Side-chain replacements in a minibinder for a DUF4168 domain-containing protein

The target is a DUF4168 domain-containing protein, and the sequence used here may be just one domain of it.

Target sequence: MGRFLSGYAAAVAVVMGLGSSVAAQTPETISRIIEELNFNGGYEARVDALIEQFAAKPAVWRNDADPVEVRAETMALQPEAEARLREVLAIKFYEDELQDVLAEVEEAGQVDFTQEGLLYALNHEFDSAISDFVMPMIGW

Its site is mostly helical, with a few adjoining loops, and mixes hydrophobic side chains with charged and polar ones. The binder is a 74-residue minibinder that initially meets this surface through its N-terminal loop and first helix.

Starting binder: GYRPSSELSEEQRRYVDEIDLRYVTFRAVELLVGVDLDNLSEDEARRAAESRAILREAAQDPRFREIAERALAL

Predicted starting complex, target first:
Amino acid sequence: MGRFLSGYAAAVAVVMGLGSSVAAQTPETISRIIEELNFNGGYEARVDALIEQFAAKPAVWRNDADPVEVRAETMALQPEAEARLREVLAIKFYEDELQDVLAEVEEAGQVDFTQEGLLYALNHEFDSAISDFVMPMIGW
Amino acid sequence: GYRPSSELSEEQRRYVDEIDLRYVTFRAVELLVGVDLDNLSEDEARRAAESRAILREAAQDPRFREIAERALAL
């Protein structure tokens, strides 16, 4: 167990020493942002809220799909939603902005969904992915 | 905030633009079909008109044309 890790650790250290420190920081920063968003009611809470809203509107929920099954399938797509959020964060933000986002998420604790700031905008990206997943399932 | 689109590669910009366009298209569909078209309040009428404008623009994009045209036909 320890022998295979010592070789891996040395290779990781060499890569870290030769690679860009910005590239190593950015993926880690993004992962921490997503982790904090999910701890504070990110993807799952937004899936529940969106399905509740759509199921209450017969003009929107256009078929007989079972909301329990739609939820289960949408939850199974969480890794895809997170992959999209990672790419958007990496494309749209500079590293110092990502550090400010992380600090804000860590200070806020629970996400205030009525908040209009940057944290609200990041949860909006989950809404985009969830809508992509749910609308075809419910007749669109 | 956000990086300006001039700093993104063409491929990155297309990817981000597709995600953003899909979201506003689905939001416009949800808003339009969620109202009683025969009994609109003044605010609902304004939001329905805004949603139709969004859907007309989305209909120009082959990626969203079918969804947008279905919603406009309601």

Nothing here is measured: the structures are computer models, and every effect on binding is a prediction drawn from them. Each round makes one or more replacements in the current lead, the best binder so far, and is judged against it.

Round 1. Binder E66, in helix 3, has no steady contact with the target. Does E66→D damage the interface? Prediction: No, binding likely holds. D66 also stays clear of the target, though binder Y23 stops packing against the target's D127. Shortening an acid away from the interface probably changes little that matters. The starting design remains the lead.

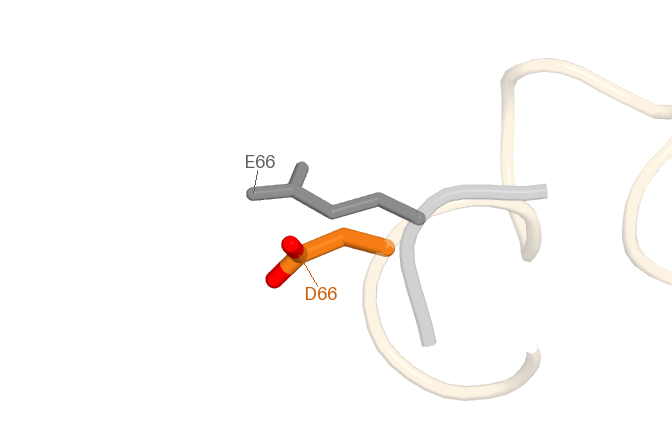
E66→D, with no target residue near enough to draw; in the close-ups, old side chains are gray, new ones orange and target residues blue. Dashes in these pictures mark polar contacts in a single prediction; the description keeps to bonds found in a majority of the models.

Round 2. Binder R3, in the N-terminal loop, forms a backbone-to-backbone hydrogen bond with the target's K92 and lies against K92 and Y94. Binder V29, in helix 1, rests on the target's W140. Is binding lower or higher after R3→Q and V29→T? Prediction: Lower. The variant cannot be placed reliably on the target, so its contacts are unknown. Glutamine offers less length for packing, and threonine brings a hydroxyl to a hydrophobic contact. Either could be responsible, and neither is kept.

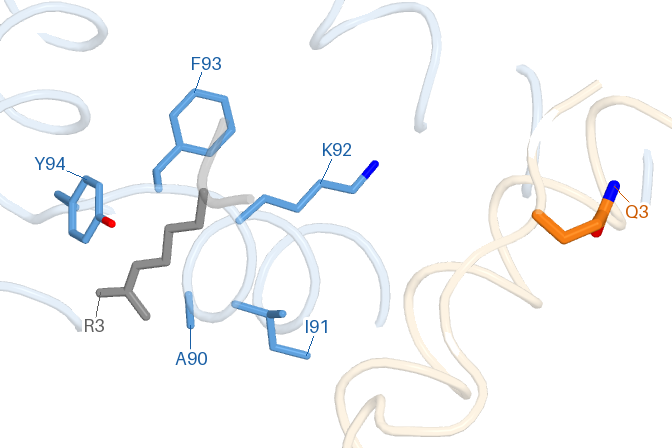
R3→Q beside target residues K92, F93 and Y94.

Round 3. In helix 1, binder V16 packs against the target's I91 and K92, while binder D20 makes a salt bridge with K92 and sits near the like-charged E125. Would V16→A with D20→E strengthen the binder's grip? Prediction: No, the grip likely weakens. No dependable binding arrangement emerges. Alanine removes hydrophobic bulk and glutamate moves the charge outward, but this round alone cannot separate their effects. The lead is unchanged.

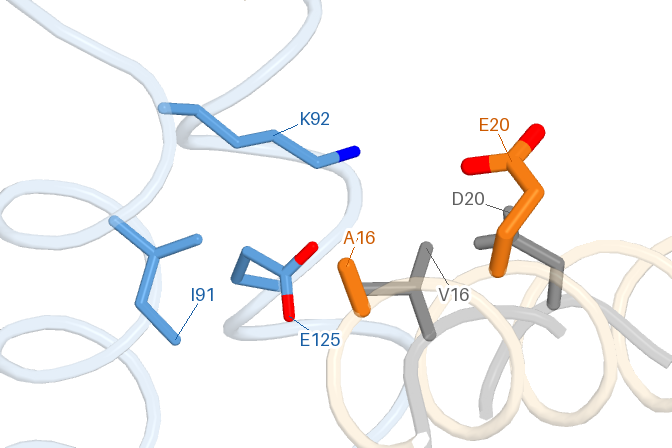
V16→A and D20→E with target residues I91, K92 and E125.

Round 4. Binder D20 again begins paired with the target's K92 and close to its E125. What is the verdict on D20→E alone? Prediction: Neutral. E20 gives up the salt bridge and only grazes the target's H124, and binder Y23 loses its packing on target D127. Escaping the repulsion from E125 may offset the lost bridge. The result points to V16→A as the likelier cause of the drop in round 3, although the combination could matter. D20 stays.

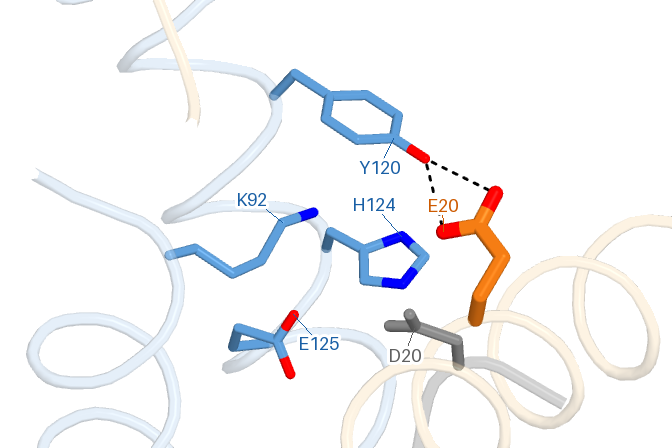
D20→E among target residues K92, H124 and E125.

Round 5. Neither binder R63, in a loop, nor binder E66 touches the target steadily. Do R63→E and E66→D together harm the interface? Prediction: Yes, binding likely suffers. The model finds no convincing placement. Since E66→D alone is neutral, suspicion falls on the charge reversal at position 63. Direct contacts offer no explanation, but extra negative charge might unsettle the binder or suit this acid-rich target poorly. The pair is dropped.

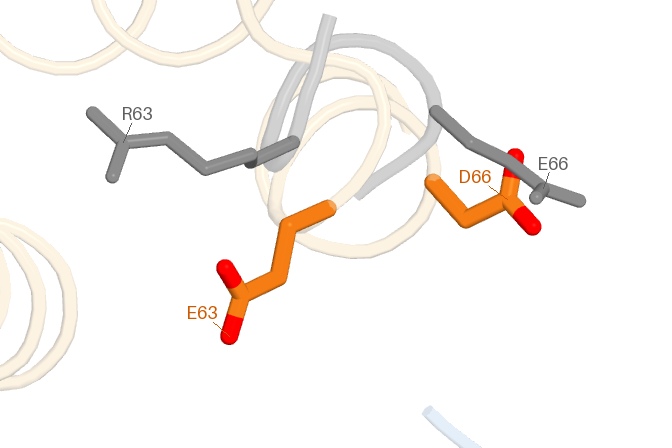
R63→E and E66→D, with no target residue close enough to appear.

Round 6. Binder F26, in helix 1, lies against the target's S131, D132 and M135. Does binding fall or rise after F26→L? Prediction: Neither; it is essentially the same. L26 packs on the target's S128 and S131. Binder Y23 stops packing on target D127 and S128, and binder D20 is no longer near target E125. Leucine seems to supply enough hydrophobic bulk to stand in for the ring, but the lead keeps F26.

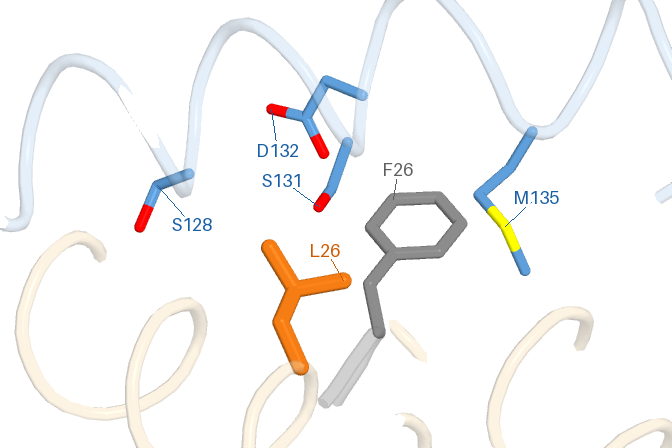
F26→L with target residues S128, S131, D132 and M135.

Round 7. Binder L8, in the N-terminal loop, leans on the target's I91. Would L8→R tighten the hold? Prediction: No, binding stays roughly where it is. R8 packs on the same isoleucine. The hydrocarbon stretch of arginine can plausibly do leucine's job while its charged tip reaches water. The replacement is not adopted.

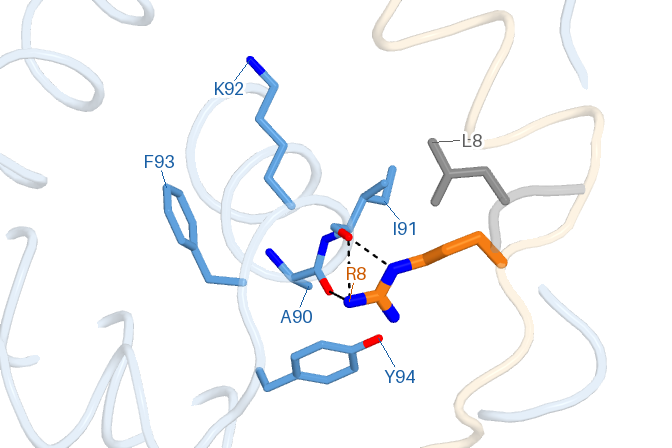
L8→R near target residues A90, I91 and K92.

Round 8. Binder R14 and T25 both belong to helix 1, and neither has a lasting target contact. How do R14→A and T25→I fare? Prediction: Beneficial. The new residues make no steady contact either, so the interface does not explain the gain. Alanine favors helices, and isoleucine generally suits them better than threonine, so the pair may steady the helix that carries most of the binding residues. The credit cannot be divided, and both enter the new lead.

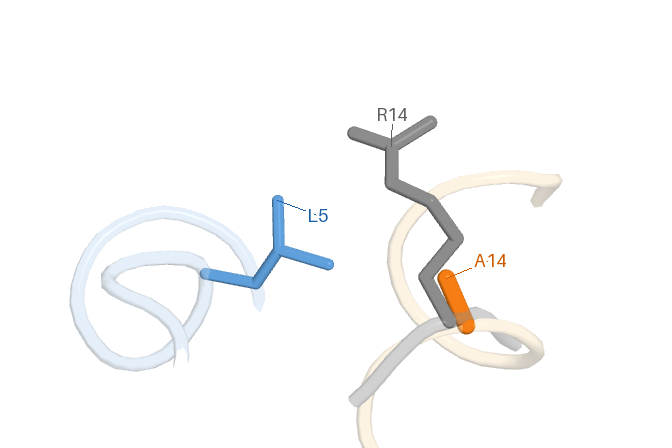
R14→A near the target's L5.

Round 9. Binder Y2 packs on the target's K92 and F93. Its neighbor R3 lies along target K92, F93 and Y94 and bonds to the K92 backbone. Would Y2→L with R3→Y damage the interface? Prediction: Yes, binding likely suffers badly. The complex has no trustworthy modelled arrangement. Position 2 loses an aromatic ring, and position 3 trades a flexible, positive chain for a bulky ring. Together with round 2, this suggests a sensitive N-terminal loop, though neither round isolates one residue. Both replacements are discarded.

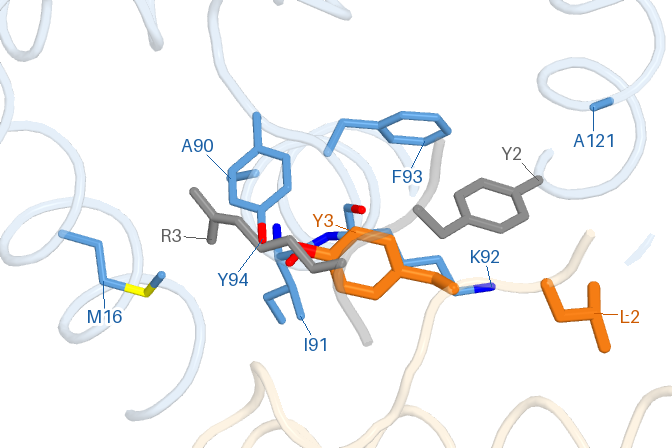
Y2→L and R3→Y around target residues K92, F93, Y94 and A121.

Round 10. Binder A14 and E18 sit in helix 1 without steadily touching the target. Is binding lower or higher after A14→P and E18→D? Prediction: Much lower. The variant does not settle into a credible complex. Proline lacks the backbone NH needed for helical hydrogen bonding, and aspartate is a poorer helix former than glutamate, so a distorted helix 1 is a reasonable guess. The current lead stands.

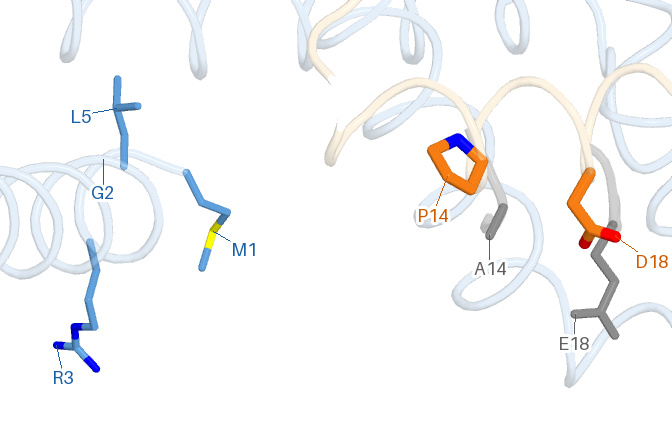
A14→P and E18→D near target residues M1, G2, R3 and L5.

Round 11. Binder Y15, in helix 1, hydrogen-bonds to the target's E87 and packs on E87 and I91, while binder A14 has no regular partner. Would A14→E with Y15→F improve the grip? Prediction: No, it likely loosens. The binder shifts on the target. F15 keeps both packing contacts but has no hydroxyl to bond with E87, and E14 makes no steady contact. The missing hydrogen bond is a plausible cause, though the new acid may contribute. Neither is carried forward.

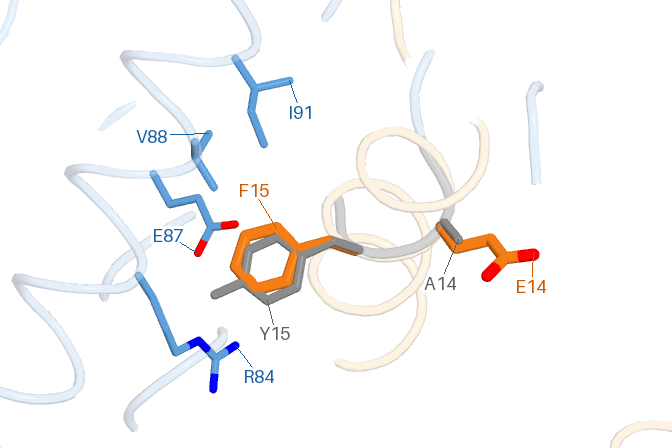
A14→E and Y15→F with target residues R84, E87, V88 and I91.

Round 12. Binder Y23, in helix 1, packs against the target's H124, D127 and S128, and binder V29 against its M135 and W140. What is the verdict on Y23→W with V29→A? Prediction: Neutral. The binder repositions, with W23 on the target's S131 and A29 still on W140. Binder Y2 gains packing on target A121 and a hydrogen bond to E125, and binder E7 now packs on target Y94. Meanwhile, binder I19, R22 and F26 give up contacts with target S128, D132 and S131, respectively. Gains and losses appear to cancel, and the lead stays as it is.

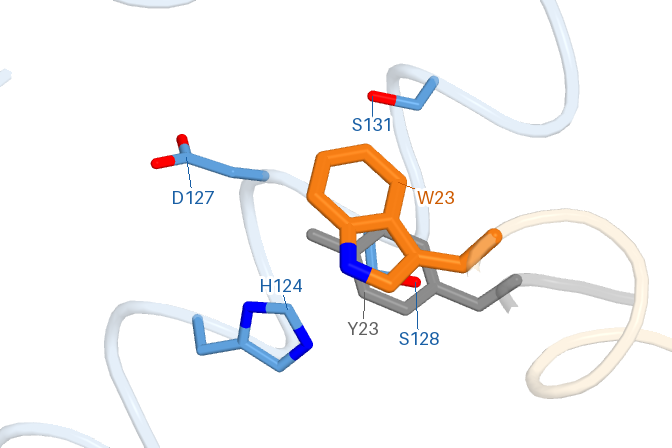
Y23→W beside target residues H124, D127, S128 and S131.

Round 13. Binder F26 rests on the target's S131, D132 and M135, while binder G34, near the end of helix 1, only brushes its K57 and V60. Do F26→Y and G34→K hurt the interface? Prediction: Yes, binding likely declines. In a shifted complex, Y26 hydrogen-bonds to the target's D132 but leaves M135, and K34 packs on target Q53. Binder V29 comes off target W140, and binder R22 moves close to the like-charged target R84. The new hydrogen bond may not repay the lost hydrophobic packing, but either replacement could drive the shift. Both are set aside.

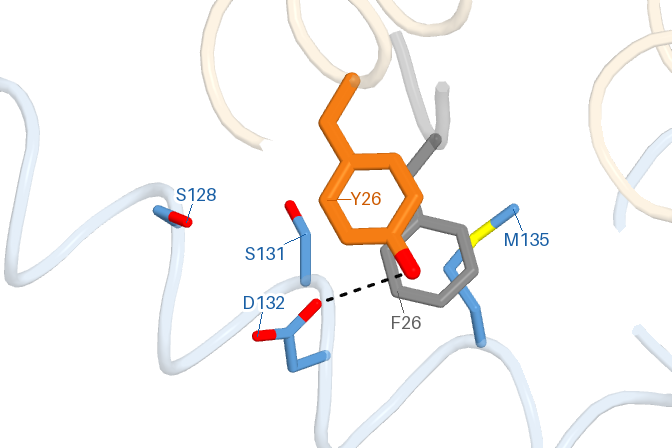
F26→Y with target residues S128, S131, D132 and M135.

Round 14. Binder A14 has no steady target contact. Does binding go down or up after A14→F? Prediction: Down, by a wide margin. No reliable placement is found, and this time a single replacement is responsible. The contacts do not say why. A large hydrophobic ring may crowd its surroundings or encourage a competing arrangement, even from outside the interface. The lead retains A14.

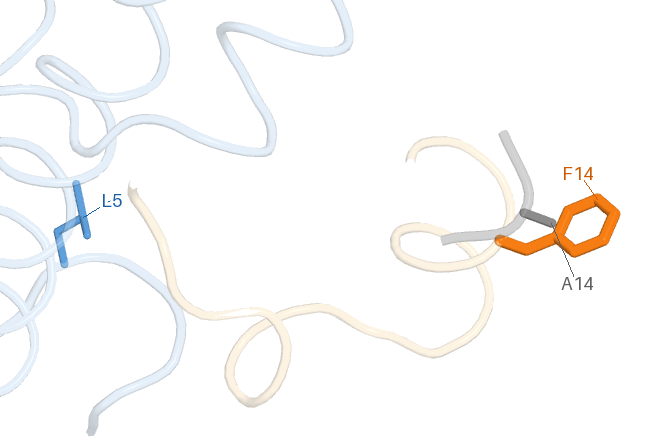
A14→F near the target's L5.

Round 15. Binder R63 occupies a loop and has no lasting contact with the target. Would R63→F strengthen the grip? Prediction: Yes, binding is expected to strengthen greatly. F63 makes no steady contact itself, but the binder shifts. Binder Y2 gains packing on the target's A121 and E125, plus a hydrogen bond to E125. Binder Y15 stops packing on target E87, I19 loses its backbone hydrogen bond to target S128, and F26 leaves target D132. Similar Y2 contacts appear in round 12 without a net benefit, so they are unlikely to be the whole explanation. Phenylalanine may help organize the binder's own fold in a way that neither arginine nor glutamate does. This variant becomes the current lead.

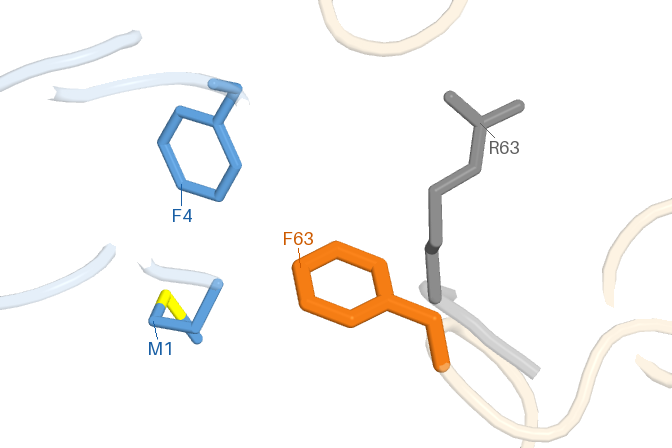
R63→F near target residues M1 and F4.

Round 16. Binder Q12, in helix 1, packs on the target's I91, and binder E66 has no steady partner. How does Q12→E with E66→D turn out? Prediction: Neutral. E12, similar in shape to glutamine, keeps the I91 contact. D66 forms a salt bridge with the target's R62, while binder R27 comes near the like-charged target R46. The attraction and repulsion may roughly balance. The pair is not retained.

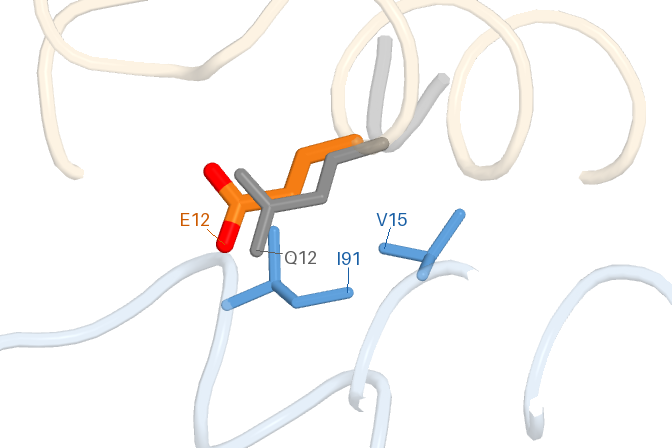
Q12→E with target residues V15 and I91.

Round 17. In the current lead, binder F26 nestles against the target's L50, S131, M135 and W140. Does F26→V damage the interface? Prediction: Yes, binding likely suffers severely. The variant has no dependable position on the target. Valine is probably too short to fill this largely hydrophobic patch, and its branching near the backbone suits a helix poorly. Leucine, tolerated in an earlier lead, is longer and more comfortable in a helix. F26 stays.

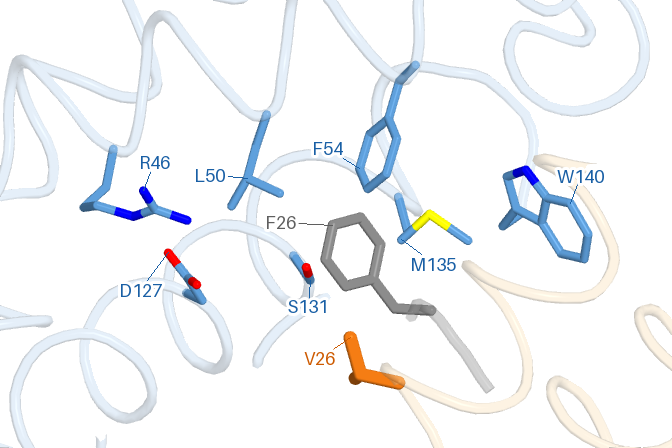
F26→V among target residues L50, F54, S131, M135 and W140.

The best design overall comes from round 15 and carries R14→A, T25→I and R63→F. It is predicted to bind far better than the starting design, and its interface is modelled with confidence, yet none of these replacements touches the target steadily.

Final binder: GYRPSSELSEEQRAYVDEIDLRYVIFRAVELLVGVDLDNLSEDEARRAAESRAILREAAQDPFFREIAERALAL

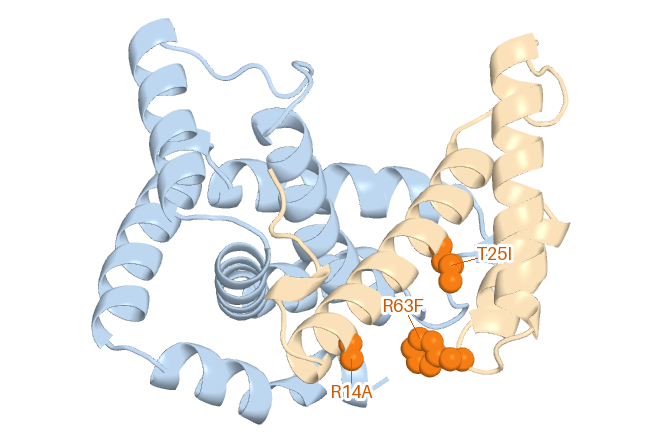
The final complex, with the target pale blue, the binder pale orange and side chains that differ from the start as orange spheres.

For this target, the predictions favor a long helix with support at both ends. At one end, binder Y2 and R3 spread over the target's K92, F93 and Y94, pairing an aromatic ring with a long, basic side chain. Binder L8, Q12, Y15 and V16 cover target I91. Position 16 appears to need hydrophobic bulk, and position 15 may benefit from a hydroxyl for target E87. Binder D20 and R22 form salt bridges with target K92 and D132, though the first seems dispensable, and binder Y23 lies along target H124, D127 and S128.

Farther along, the models favor a large hydrophobic residue at binder position 26, against the target's L50, M135 and W140. Binder V29, V33, I67 and L74 extend that greasy contact across target F54, V60 and W140, and binder E30 pairs with target R46. Away from the contact surface, the predictions prefer F63 and the combination of A14 with I25.

They argue against valine at binder position 26 and phenylalanine at 14. Less certainly, because these changes come in pairs, they also discourage altering Y2 and R3, shrinking V16, putting proline in helix 1 or placing an acid at position 63.